Student: The target is a DUF3127 domain-containing protein, with this sequence: MSLEMKGKLVKVLDLQSGTSKAGKQWVKQSFVIDTGGQYNSELCFNLFGQDKVDLLRDVTIGDEVTVLFNLSSREYKGNYYTSADAWKFKQSKEEKLDSFDNAFGDESPF

The starting antibody Fv, numbered sequentially along each chain, is: VH: EVQLQQSGAELVKPGASVKLSCTASGFNFTEYSVHWVKQRPEQGLEWIGRIDLEDGRIRYDPKFQGKATITADTSSNSAYLQVSSLTSEDTAVYYCARNKKKSYIMHYWGQGTSVTVSS VL: DIQMTQTTSSLSASLGDRVTISCRASQDVYKVLNWYQQKPDGTVKLLIYYTILLQSGVPSRFSGSGSGTDYSLTISNLEQEDVATYFCQQEVQPTFTFGGGTKLEIK

Co-folded model of the target and the binder:
């Protein structure tokens, strides 16, 4: 079950990267959307890994986006820290018209 | 190993079109993207566009829309670049490049195809 | 669209030198910046991606740095095989753009 949130992309944070002790390279990039809510209307999402970070290449600051994400929490010394990890932007592309509607005498819904 | 073999040099007349090929070996073509890059000596490298073979999506630099057409044939592991209405400004070396896995970073490059438009 | 500028088009240095090649973006690229090497025979190789990550097989004498609009490629012990033209490239927008290139020669 996917979570989603709609908002305006307002900030992109610097890409972070490095090499683990095992020699594995990692990348992370975060971004912020403004949901337009009355209180604390900005949400920061994390993108982990190259395939997730690349999702940002198709969006620009100012775009309306719908973010698909997962929530998780990590406990440390009695406190829980929640992160929102984005995995997709929902696309709102133009839909193709059904070209055979006229051929089958389709009903008008008006 | 991963290889991108590009078609041979072209000598063409102004106003004609040319279709360049880039044939992949050593990997599953449909999991990747192929980029096309133009190089004139005085202008350096220019990104033309890419085709994402997972979903068939094509992106162009606006400067090349209408001028360049990118296609692919997954059954032959080939991507193509067609450049139309050729002028002397189209004289260049054209490269294809494949991304790094799960990215759009241009990692593997073909050897380039020289196109000369002679008036 | 984002313009990438390498103001130094040609650079001459001696074997063993430390060489720095600069790249400036017309706007923030959020460290999403790559470096390529083009040898005189036309062969193009990825050197560094995402500002600092070294591509497998690239010698450790190559390194990258930068943030915001200003980025650099450094070669810490110049060798003869480093004769090439070096290009920066941004990947932050749907349209990718390259710097004009910096040709490195050895005296």
């Amino acid at each position: 079950m996917s979570l989603e949130m709609k908002g305006k992309l307002v900030k992109v944070l610097d890409l972070q990267s490095g090499t683990s002790k095992a020699g594995k390279q990692w990348v992370k990039q975060s971004f912020v959307i403004d949901t337009g809510g009355q209180y604390n209307s900005e949400l920061c999402f994390n993108l982990f890994g190259q395939d997730k970070v690349d999702l940002l290449r198709d969006v620009t600051i100012g775009d309306e986006v719908t973010v698909l994400f997962n929530l998780s929490s990590r406990e440390y010394k009695g406190n829980y820290y929640t992160s929102a990890d984005a995995w997709k932007f929902k696309q709102s592309k133009e839909e193709k018209l059904d070209s055979f509607d006229n051929a089958f005498g389709d009903e008008s819904p008006f | 190993e991963v290889q991108l073999q590009q078609s041979g040099a072209e000598l063409v007349k102004p106003g004609a079109s040319v279709k360049l090929s880039c044939t992949a070996s050593g990997f599953n073509f449909t999991e990747y993207s192929v980029h096309w890059v133009k190089q004139r000596p005085e202008q350096g490298l220019e990104w033309i566009g890419r085709i994402d073979l997972e979903d068939g999506r094509i992106r162009y630099d606006p400067k090349f829309q209408g001028k360049a057409t990118i296609t692919a044939d997954t059954s032959s592991n080939s991507a193509y670049l067609q450049v139309s209405s050729l002028t002397s400004e189209d004289t260049a070396v054209y490269y294809c490049a494949r991304n790094k896995k799960k990215s759009y970073i241009m990692h593997y490059w073909g050897q380039g195809t020289s196109v000369t438009v002679s008036s | 669209d984002i313009q990438m500028t390498q103001t130094t088009s040609s650079l001459s240095a001696s074997l063993g030198d430390r060489v720095t090649i600069s790249c400036r973006a017309s706007q923030d690229v959020y460290k999403v910046l790559n470096w390529y090497q083009q040898k005189p025979d036309g062969t193009v190789k990825l050197l560094i991606y995402y500002t600092i990550l070294l591509q497998s097989g690239v010698p450790s004498r190559f390194s990258g740095s930068g943030s915001g609009t200003d980025y650099s490629l450094t070669i810490s012990n110049l060798e003869q095989e480093d004769v090439a033209t070096y290009f920066c490239q941004q990947e932050v927008q749907p349209t990718f753009t390259f710097g004009g290139g910096t040709k490195l020669e050895i005296k």

Tutor: Every structure and every change in binding discussed here is predicted by computation rather than measured.

Student: Predict the consequence of heavy Ser103Phe for target engagement.

Tutor: Weaker engagement is predicted. The serine, in CDR-H3, rests against target Gln50. The mutant cannot be placed reliably on the target, so its contacts are unknown, but a bulky ring may be hard to fit at this polar spot. The starting design remains the running best.

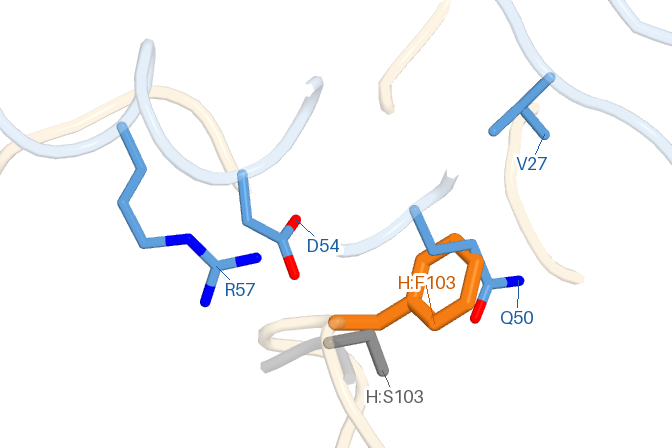
Heavy Ser103Phe near target Gln50, Asp54 and Arg57, with the old side chain gray, the new one orange and target residues blue. In every panel, a dashed line is a polar contact in that particular model; some don't hold up in repeat predictions, and the text doesn't count them.

Student: Would light Tyr30Asp/Ile52Ala be a step backward for this binder?

Tutor: Yes, predicted binding worsens, and neither mutation is kept. Light Tyr30, in CDR-L1, lies against target Val12 and shares a backbone hydrogen bond with target Leu15, while light Ile52, in CDR-L2, grazes target Ser17. No dependable structure emerges for the mutant. Aspartate may give up nonpolar contact while bringing negative charge near target Asp14, though the alanine could also contribute.

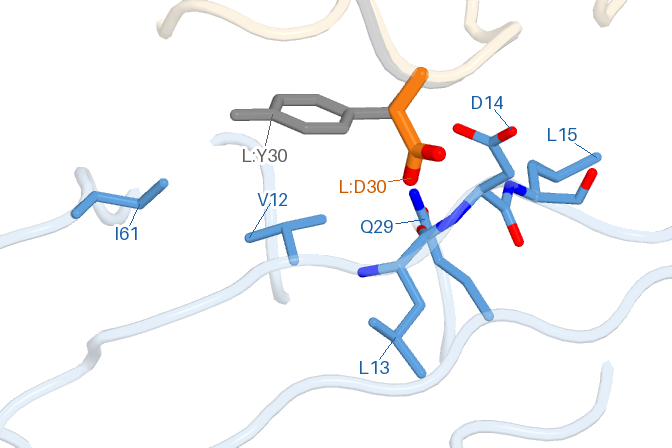
Light Tyr30Asp beside target Val12, Leu13, Asp14 and Leu15.

Student: Identify the impact of light Tyr30Val on binding strength.

Tutor: Computed binding strength increases, making this the running best. Valine keeps the backbone bond to target Leu15 and the contact with Val12, and now also touches target Leu13 and Asp14. A compact, branched side chain seems to fit this stretch better than the large ring does. The gain comes even though heavy Lys102 loses its backbone hydrogen bond to target Asp51.

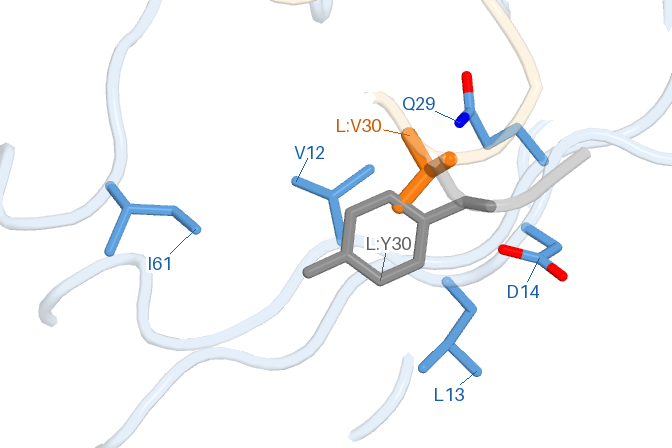
Light Tyr30Val beside target Val12, Leu13 and Asp14.

Student: What does heavy Arg57Ile with light Val92Asn mean for target engagement?

Tutor: Stronger engagement is expected, and both mutations join the running best. Heavy position 57, in CDR-H2, trades a salt bridge with target Asp58 for nonpolar contact with target Phe100. Light position 92, in CDR-L3, stays peripheral, brushing target Val12 and Arg57 instead of Leu56, Arg57 and Val59. The binder shifts, and CDR-H3 loses contacts with target Gln50, Asp51 and Asp54. The salt bridge may be dispensable because heavy Arg50 and Arg59 also pair with target Asp58, but neither mutation can be credited alone.

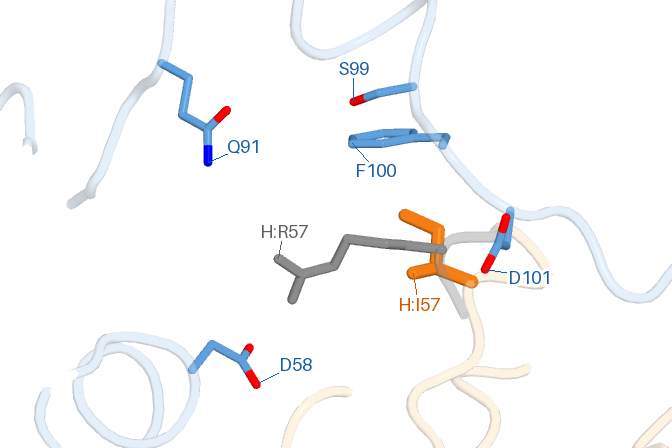
Heavy Arg57Ile with target Asp58, Ser99 and Phe100.

Student: Would heavy Asp55Glu with light Glu91Ile set the binder back?

Tutor: No, the prediction is more like standing still. In CDR-L3, light Ile91 keeps the glutamate's contact with target Arg57 and removes a negative charge near target Asp54. In CDR-H2, heavy position 55 exchanges glancing contacts with target Asn102 and Phe104 for one with Phe100 as the binder moves. Relieving repulsion sounds helpful, yet the pair brings no net gain, so the running best is unchanged.

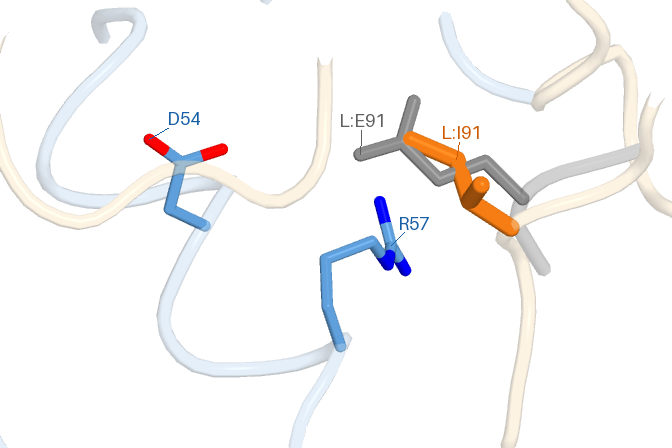
Light Glu91Ile with target Asp54 and Arg57.

Student: How does heavy Asp55Glu/Lys100Pro/Lys102Tyr with light Glu91Ile affect binding strength?

Tutor: Predicted binding strength rises, and this mutant becomes the running best. In CDR-H3, heavy Lys102 only skims target Asp54, whereas the tyrosine settles against target Leu55. Heavy position 100 has no lasting target contact as either residue, heavy Glu55 grazes target Lys96, and light Ile91 again meets target Arg57. The binder repositions, so light Tyr50 leaves target Val27 and gains Val53 and Arg57, while light Gln93 reaches target Thr60.

Since the other two mutations make no difference as a pair, the CDR-H3 changes appear decisive in this setting. Tyrosine offers a broad face to a leucine, and proline may stiffen the loop, but their contributions cannot be separated.

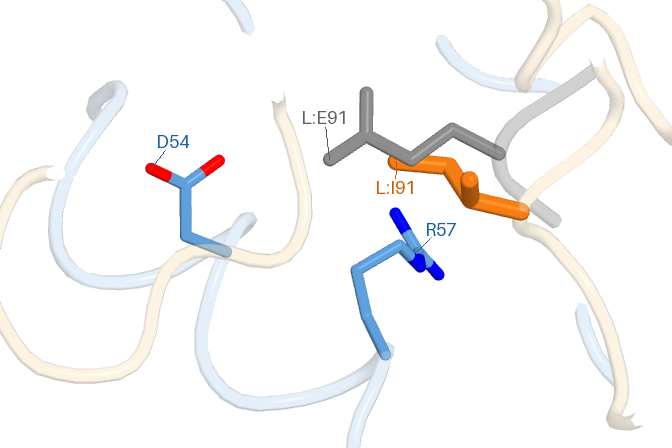
Light Glu91Ile in this combination, beside target Asp54 and Arg57.

Student: Predict how light Tyr50Phe/Leu53Asp changes target engagement.

Tutor: Far weaker engagement is predicted, so the pair is dropped. In CDR-L2, light Tyr50 touches target Leu15, Gln50, Val53 and Arg57 and hydrogen-bonds to target Asp54 and Arg57. Light Leu53 rests on target Ser17 and Gln25. The mutant has no trustworthy placement, but phenylalanine lacks the hydrogen-bonding hydroxyl, and aspartate puts a charge where a nonpolar group sat. Either or both could be responsible.

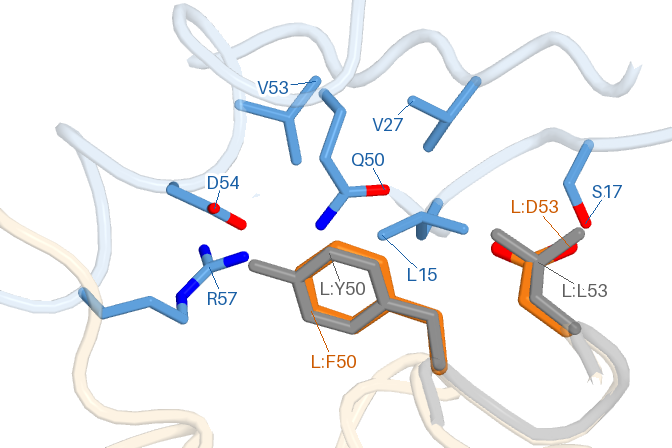
Light Tyr50Phe/Leu53Asp among target Leu15, Ser17, Gln50, Asp54 and Arg57.

Student: Is heavy Pro100Gly with light Val30Ala a step backward?

Tutor: Yes, modelled binding worsens, and the running best stands. Light Ala30 holds the backbone bond to target Leu15 but loses valine's packing against target Val12, Leu13 and Asp14. Heavy Gly100, like the proline, makes no steady contact, though it may loosen the loop. The binder shifts, separating heavy Tyr102 from target Leu55 and undoing light Tyr50's packing against target Val53 and Arg57. Lost packing and added flexibility are both plausible causes.

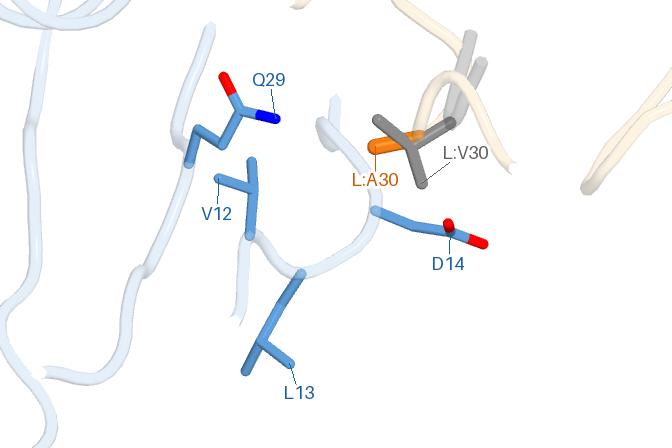
Light Val30Ala beside target Val12, Leu13 and Asp14.

Student: Identify the impact of heavy Phe29Ile on binding strength.

Tutor: Computed binding strength is essentially unaffected. Neither side chain at this CDR-H1 position stays in touch with the target. The binder does move, losing the packing of light Tyr50 on target Arg57 and of light Pro94 on target Thr60, with no evident cost. The mutation is not carried forward.

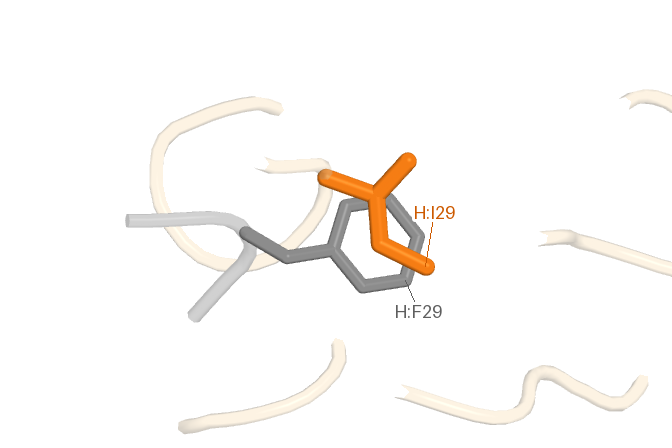
Heavy Phe29Ile, with no target residue close enough to be drawn.

Student: What consequence does heavy Glu54Gln/Gly56Asn/Ile57Val/Ser103Val have for engagement?

Tutor: Engagement is expected to weaken, so none of these is kept. Heavy Gly56 has a backbone hydrogen bond with target Leu97, whereas the asparagine lies against target Phe100 and Phe104 instead. Heavy position 57, which in the running best only brushes target Glu94 to Lys96, now brushes Ser99, and heavy position 54 stays out of steady contact. Heavy Val103 turns a faint touch on target Asp54 into a backbone hydrogen bond.

Other contacts form as the binder moves, but heavy Tyr102 loses target Leu55, and light Tyr50 no longer packs against target Val53 and Arg57. The new contacts apparently do not repay the losses.

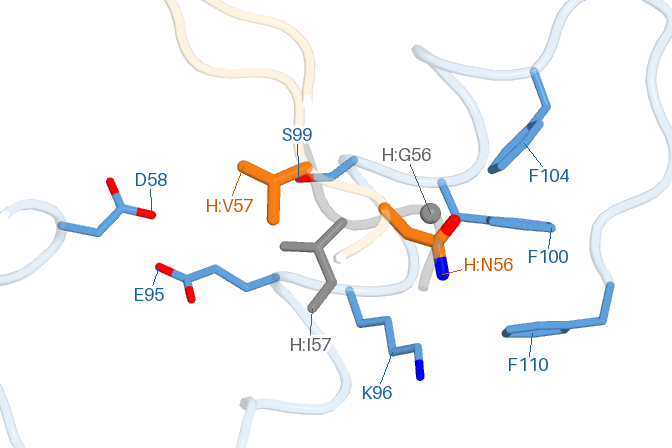
Heavy Gly56Asn/Ile57Val with target Glu95, Lys96, Ser99, Phe100 and Phe104.

Student: Would light Leu53Thr be a step backward for this binder?

Tutor: Yes, predicted binding worsens, and leucine stays. It sits snugly against target Ser17 and Gln25, which threonine hardly reaches. As this is the only mutation, the loss traces to this position, probably because the shorter, more polar side chain covers those strand residues less well.

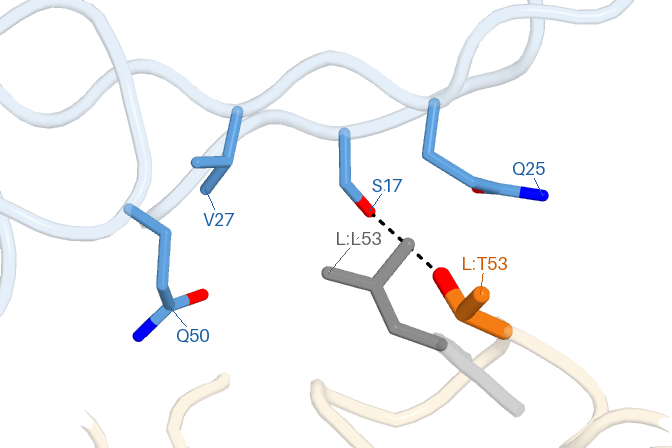
Light Leu53Thr with target Ser17 and Gln25.

Student: What is the impact on binding strength of heavy Arg50Phe with light Asp28Asn/Leu53Phe/Asn92Asp?

Tutor: Predicted binding strength falls sharply, and the mutant is set aside. Its position on the target is uncertain, so only the old contacts offer clues. Replacing heavy Arg50 removes a salt bridge to target Asp58, and light Phe53 may fit target Ser17 and Gln25 less well than leucine. Light Asp92 adds charge where asparagine skims target Val12 and Arg57. Light Asn28 should ease repulsion from target Asp14, but any such benefit is outweighed.

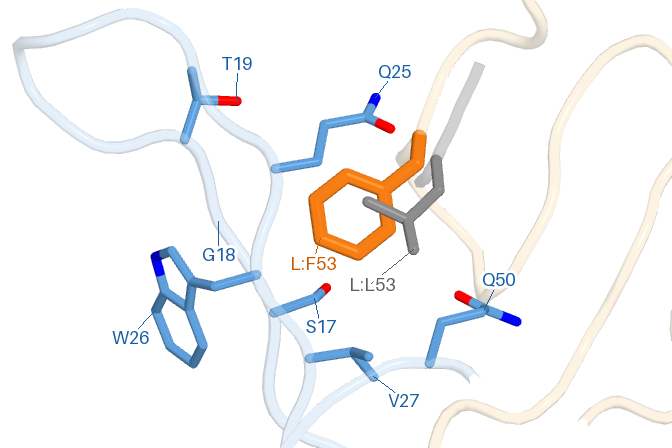
Light Leu53Phe near target Ser17, Gly18 and Gln25.

Student: Predict the consequence of heavy Tyr104Asp with light Ile52Leu for target engagement.

Tutor: Much weaker engagement is predicted, leaving the running best in place. Heavy Tyr104, in CDR-H3, lies against target Arg57 and Asp58 and hydrogen-bonds to the latter. Aspartate still touches target Arg57, but replaces that bond with a like charge next to target Asp58. Light Leu52 has a looser hold on target Ser17 than isoleucine does. The binder shifts, again losing heavy Tyr102's packing on target Leu55 and light Tyr50's on target Val53 and Arg57. Repulsion is a likely cause, though the two mutations are not separated.

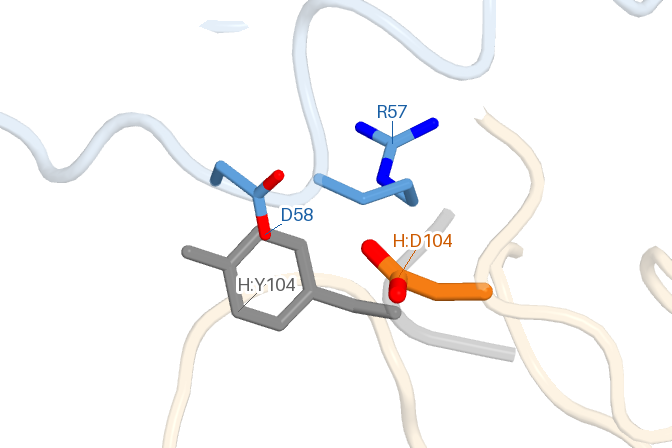
Heavy Tyr104Asp with target Arg57 and Asp58.

Student: Would heavy Arg59His/Ser103Arg with light Leu54Lys/Ile91Phe move the binder backward?

Tutor: Yes, and by a long way in the prediction, so these are not adopted. Heavy His59 touches target Phe100 in place of the arginine's salt bridge to target Asp58. Heavy Arg103 only grazes target Asp54, as serine does, and light Phe91 keeps the contact with target Arg57. Light Lys54 gains a backbone hydrogen bond to target Gln25. As the binder moves, heavy Tyr102 slides from target Leu55 to Gln50, and light Tyr50 trades packing on target Val53 and Arg57 for Val27. The missing salt bridge may matter, but no single mutation can be blamed.

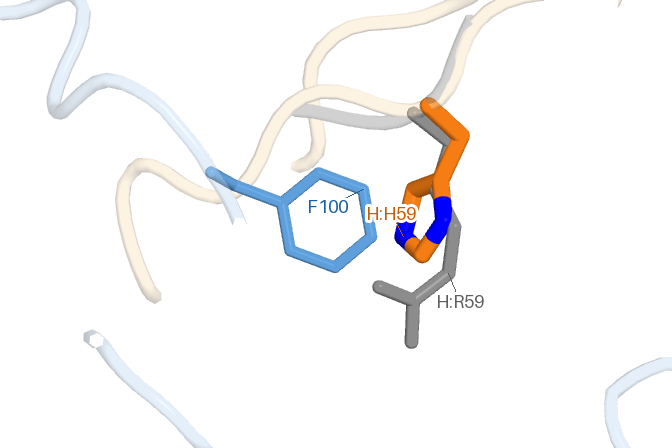
Heavy Arg59His with target Phe100.

Student: Identify the effect of light Asn92Leu on binding strength.

Tutor: Modelled binding strength stays about the same, so asparagine is retained. Where it only brushes target Val12 and Arg57, leucine packs against the valine and makes a backbone hydrogen bond to the arginine. Light Tyr50 also gains target Val27. However, light Gln93 and Pro94 lose their packing on target Ile61 and Thr60, respectively, so gains and losses may cancel.

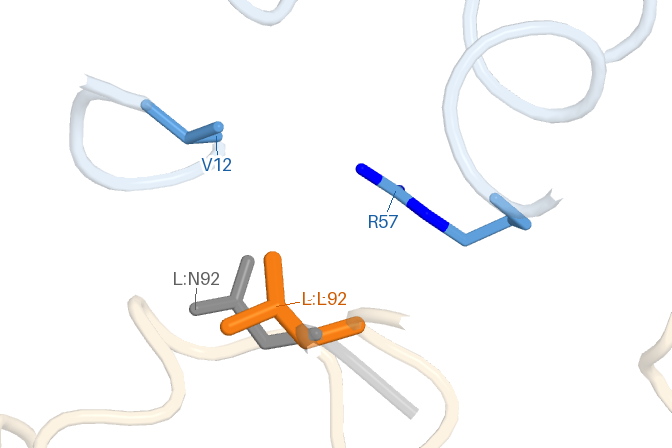
Light Asn92Leu with target Val12 and Arg57.

Student: Which design is best overall?

Tutor: It is the one carrying heavy Asp55Glu/Arg57Ile/Lys100Pro/Lys102Tyr and light Tyr30Val/Glu91Ile/Val92Asn. It is predicted to bind far better than the start, with a confidently modelled interface. Its sequence is: VH: EVQLQQSGAELVKPGASVKLSCTASGFNFTEYSVHWVKQRPEQGLEWIGRIDLEEGIIRYDPKFQGKATITADTSSNSAYLQVSSLTSEDTAVYYCARNPKYSYIMHYWGQGTSVTVSS VL: DIQMTQTTSSLSASLGDRVTISCRASQDVVKVLNWYQQKPDGTVKLLIYYTILLQSGVPSRFSGSGSGTDYSLTISNLEQEDVATYFCQQINQPTFTFGGGTKLEIK

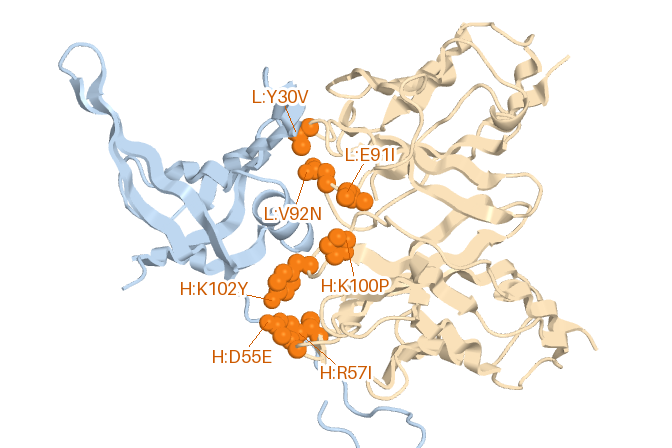
The whole final complex, with the target pale blue, the binder pale orange and side chains that differ from the start as orange spheres.

Student: What does this target want from a binder?

Tutor: The predictions favor a firm hold on the target's helical residues from Gln50 to Asp58. Positive heavy Arg50 and Arg59 pair with target Asp58, while heavy Tyr104 and light Tyr50 supply both aromatic packing and hydrogen bonds. Light Ile91 lies against target Arg57, and heavy Tyr102, favored together with heavy Pro100, covers target Leu55.

Outside the helices, they favor well-fitted nonpolar side chains: valine at light 30 against target Val12 to Asp14, and leucine at light 53 against target Ser17 and Gln25. The best design also has backbone bonds from light Val30 to target Leu15, and from heavy Gly56 and Ile58 to target Leu97 and Glu95.

They disfavor phenylalanine at heavy 103 and threonine at light 53. With less certainty, because those mutations come in combinations, they also argue against adding negative charge near target Asp14 or Asp58, shrinking light Val30, removing the hydroxyl of light Tyr50, or giving up heavy Arg50 or Arg59.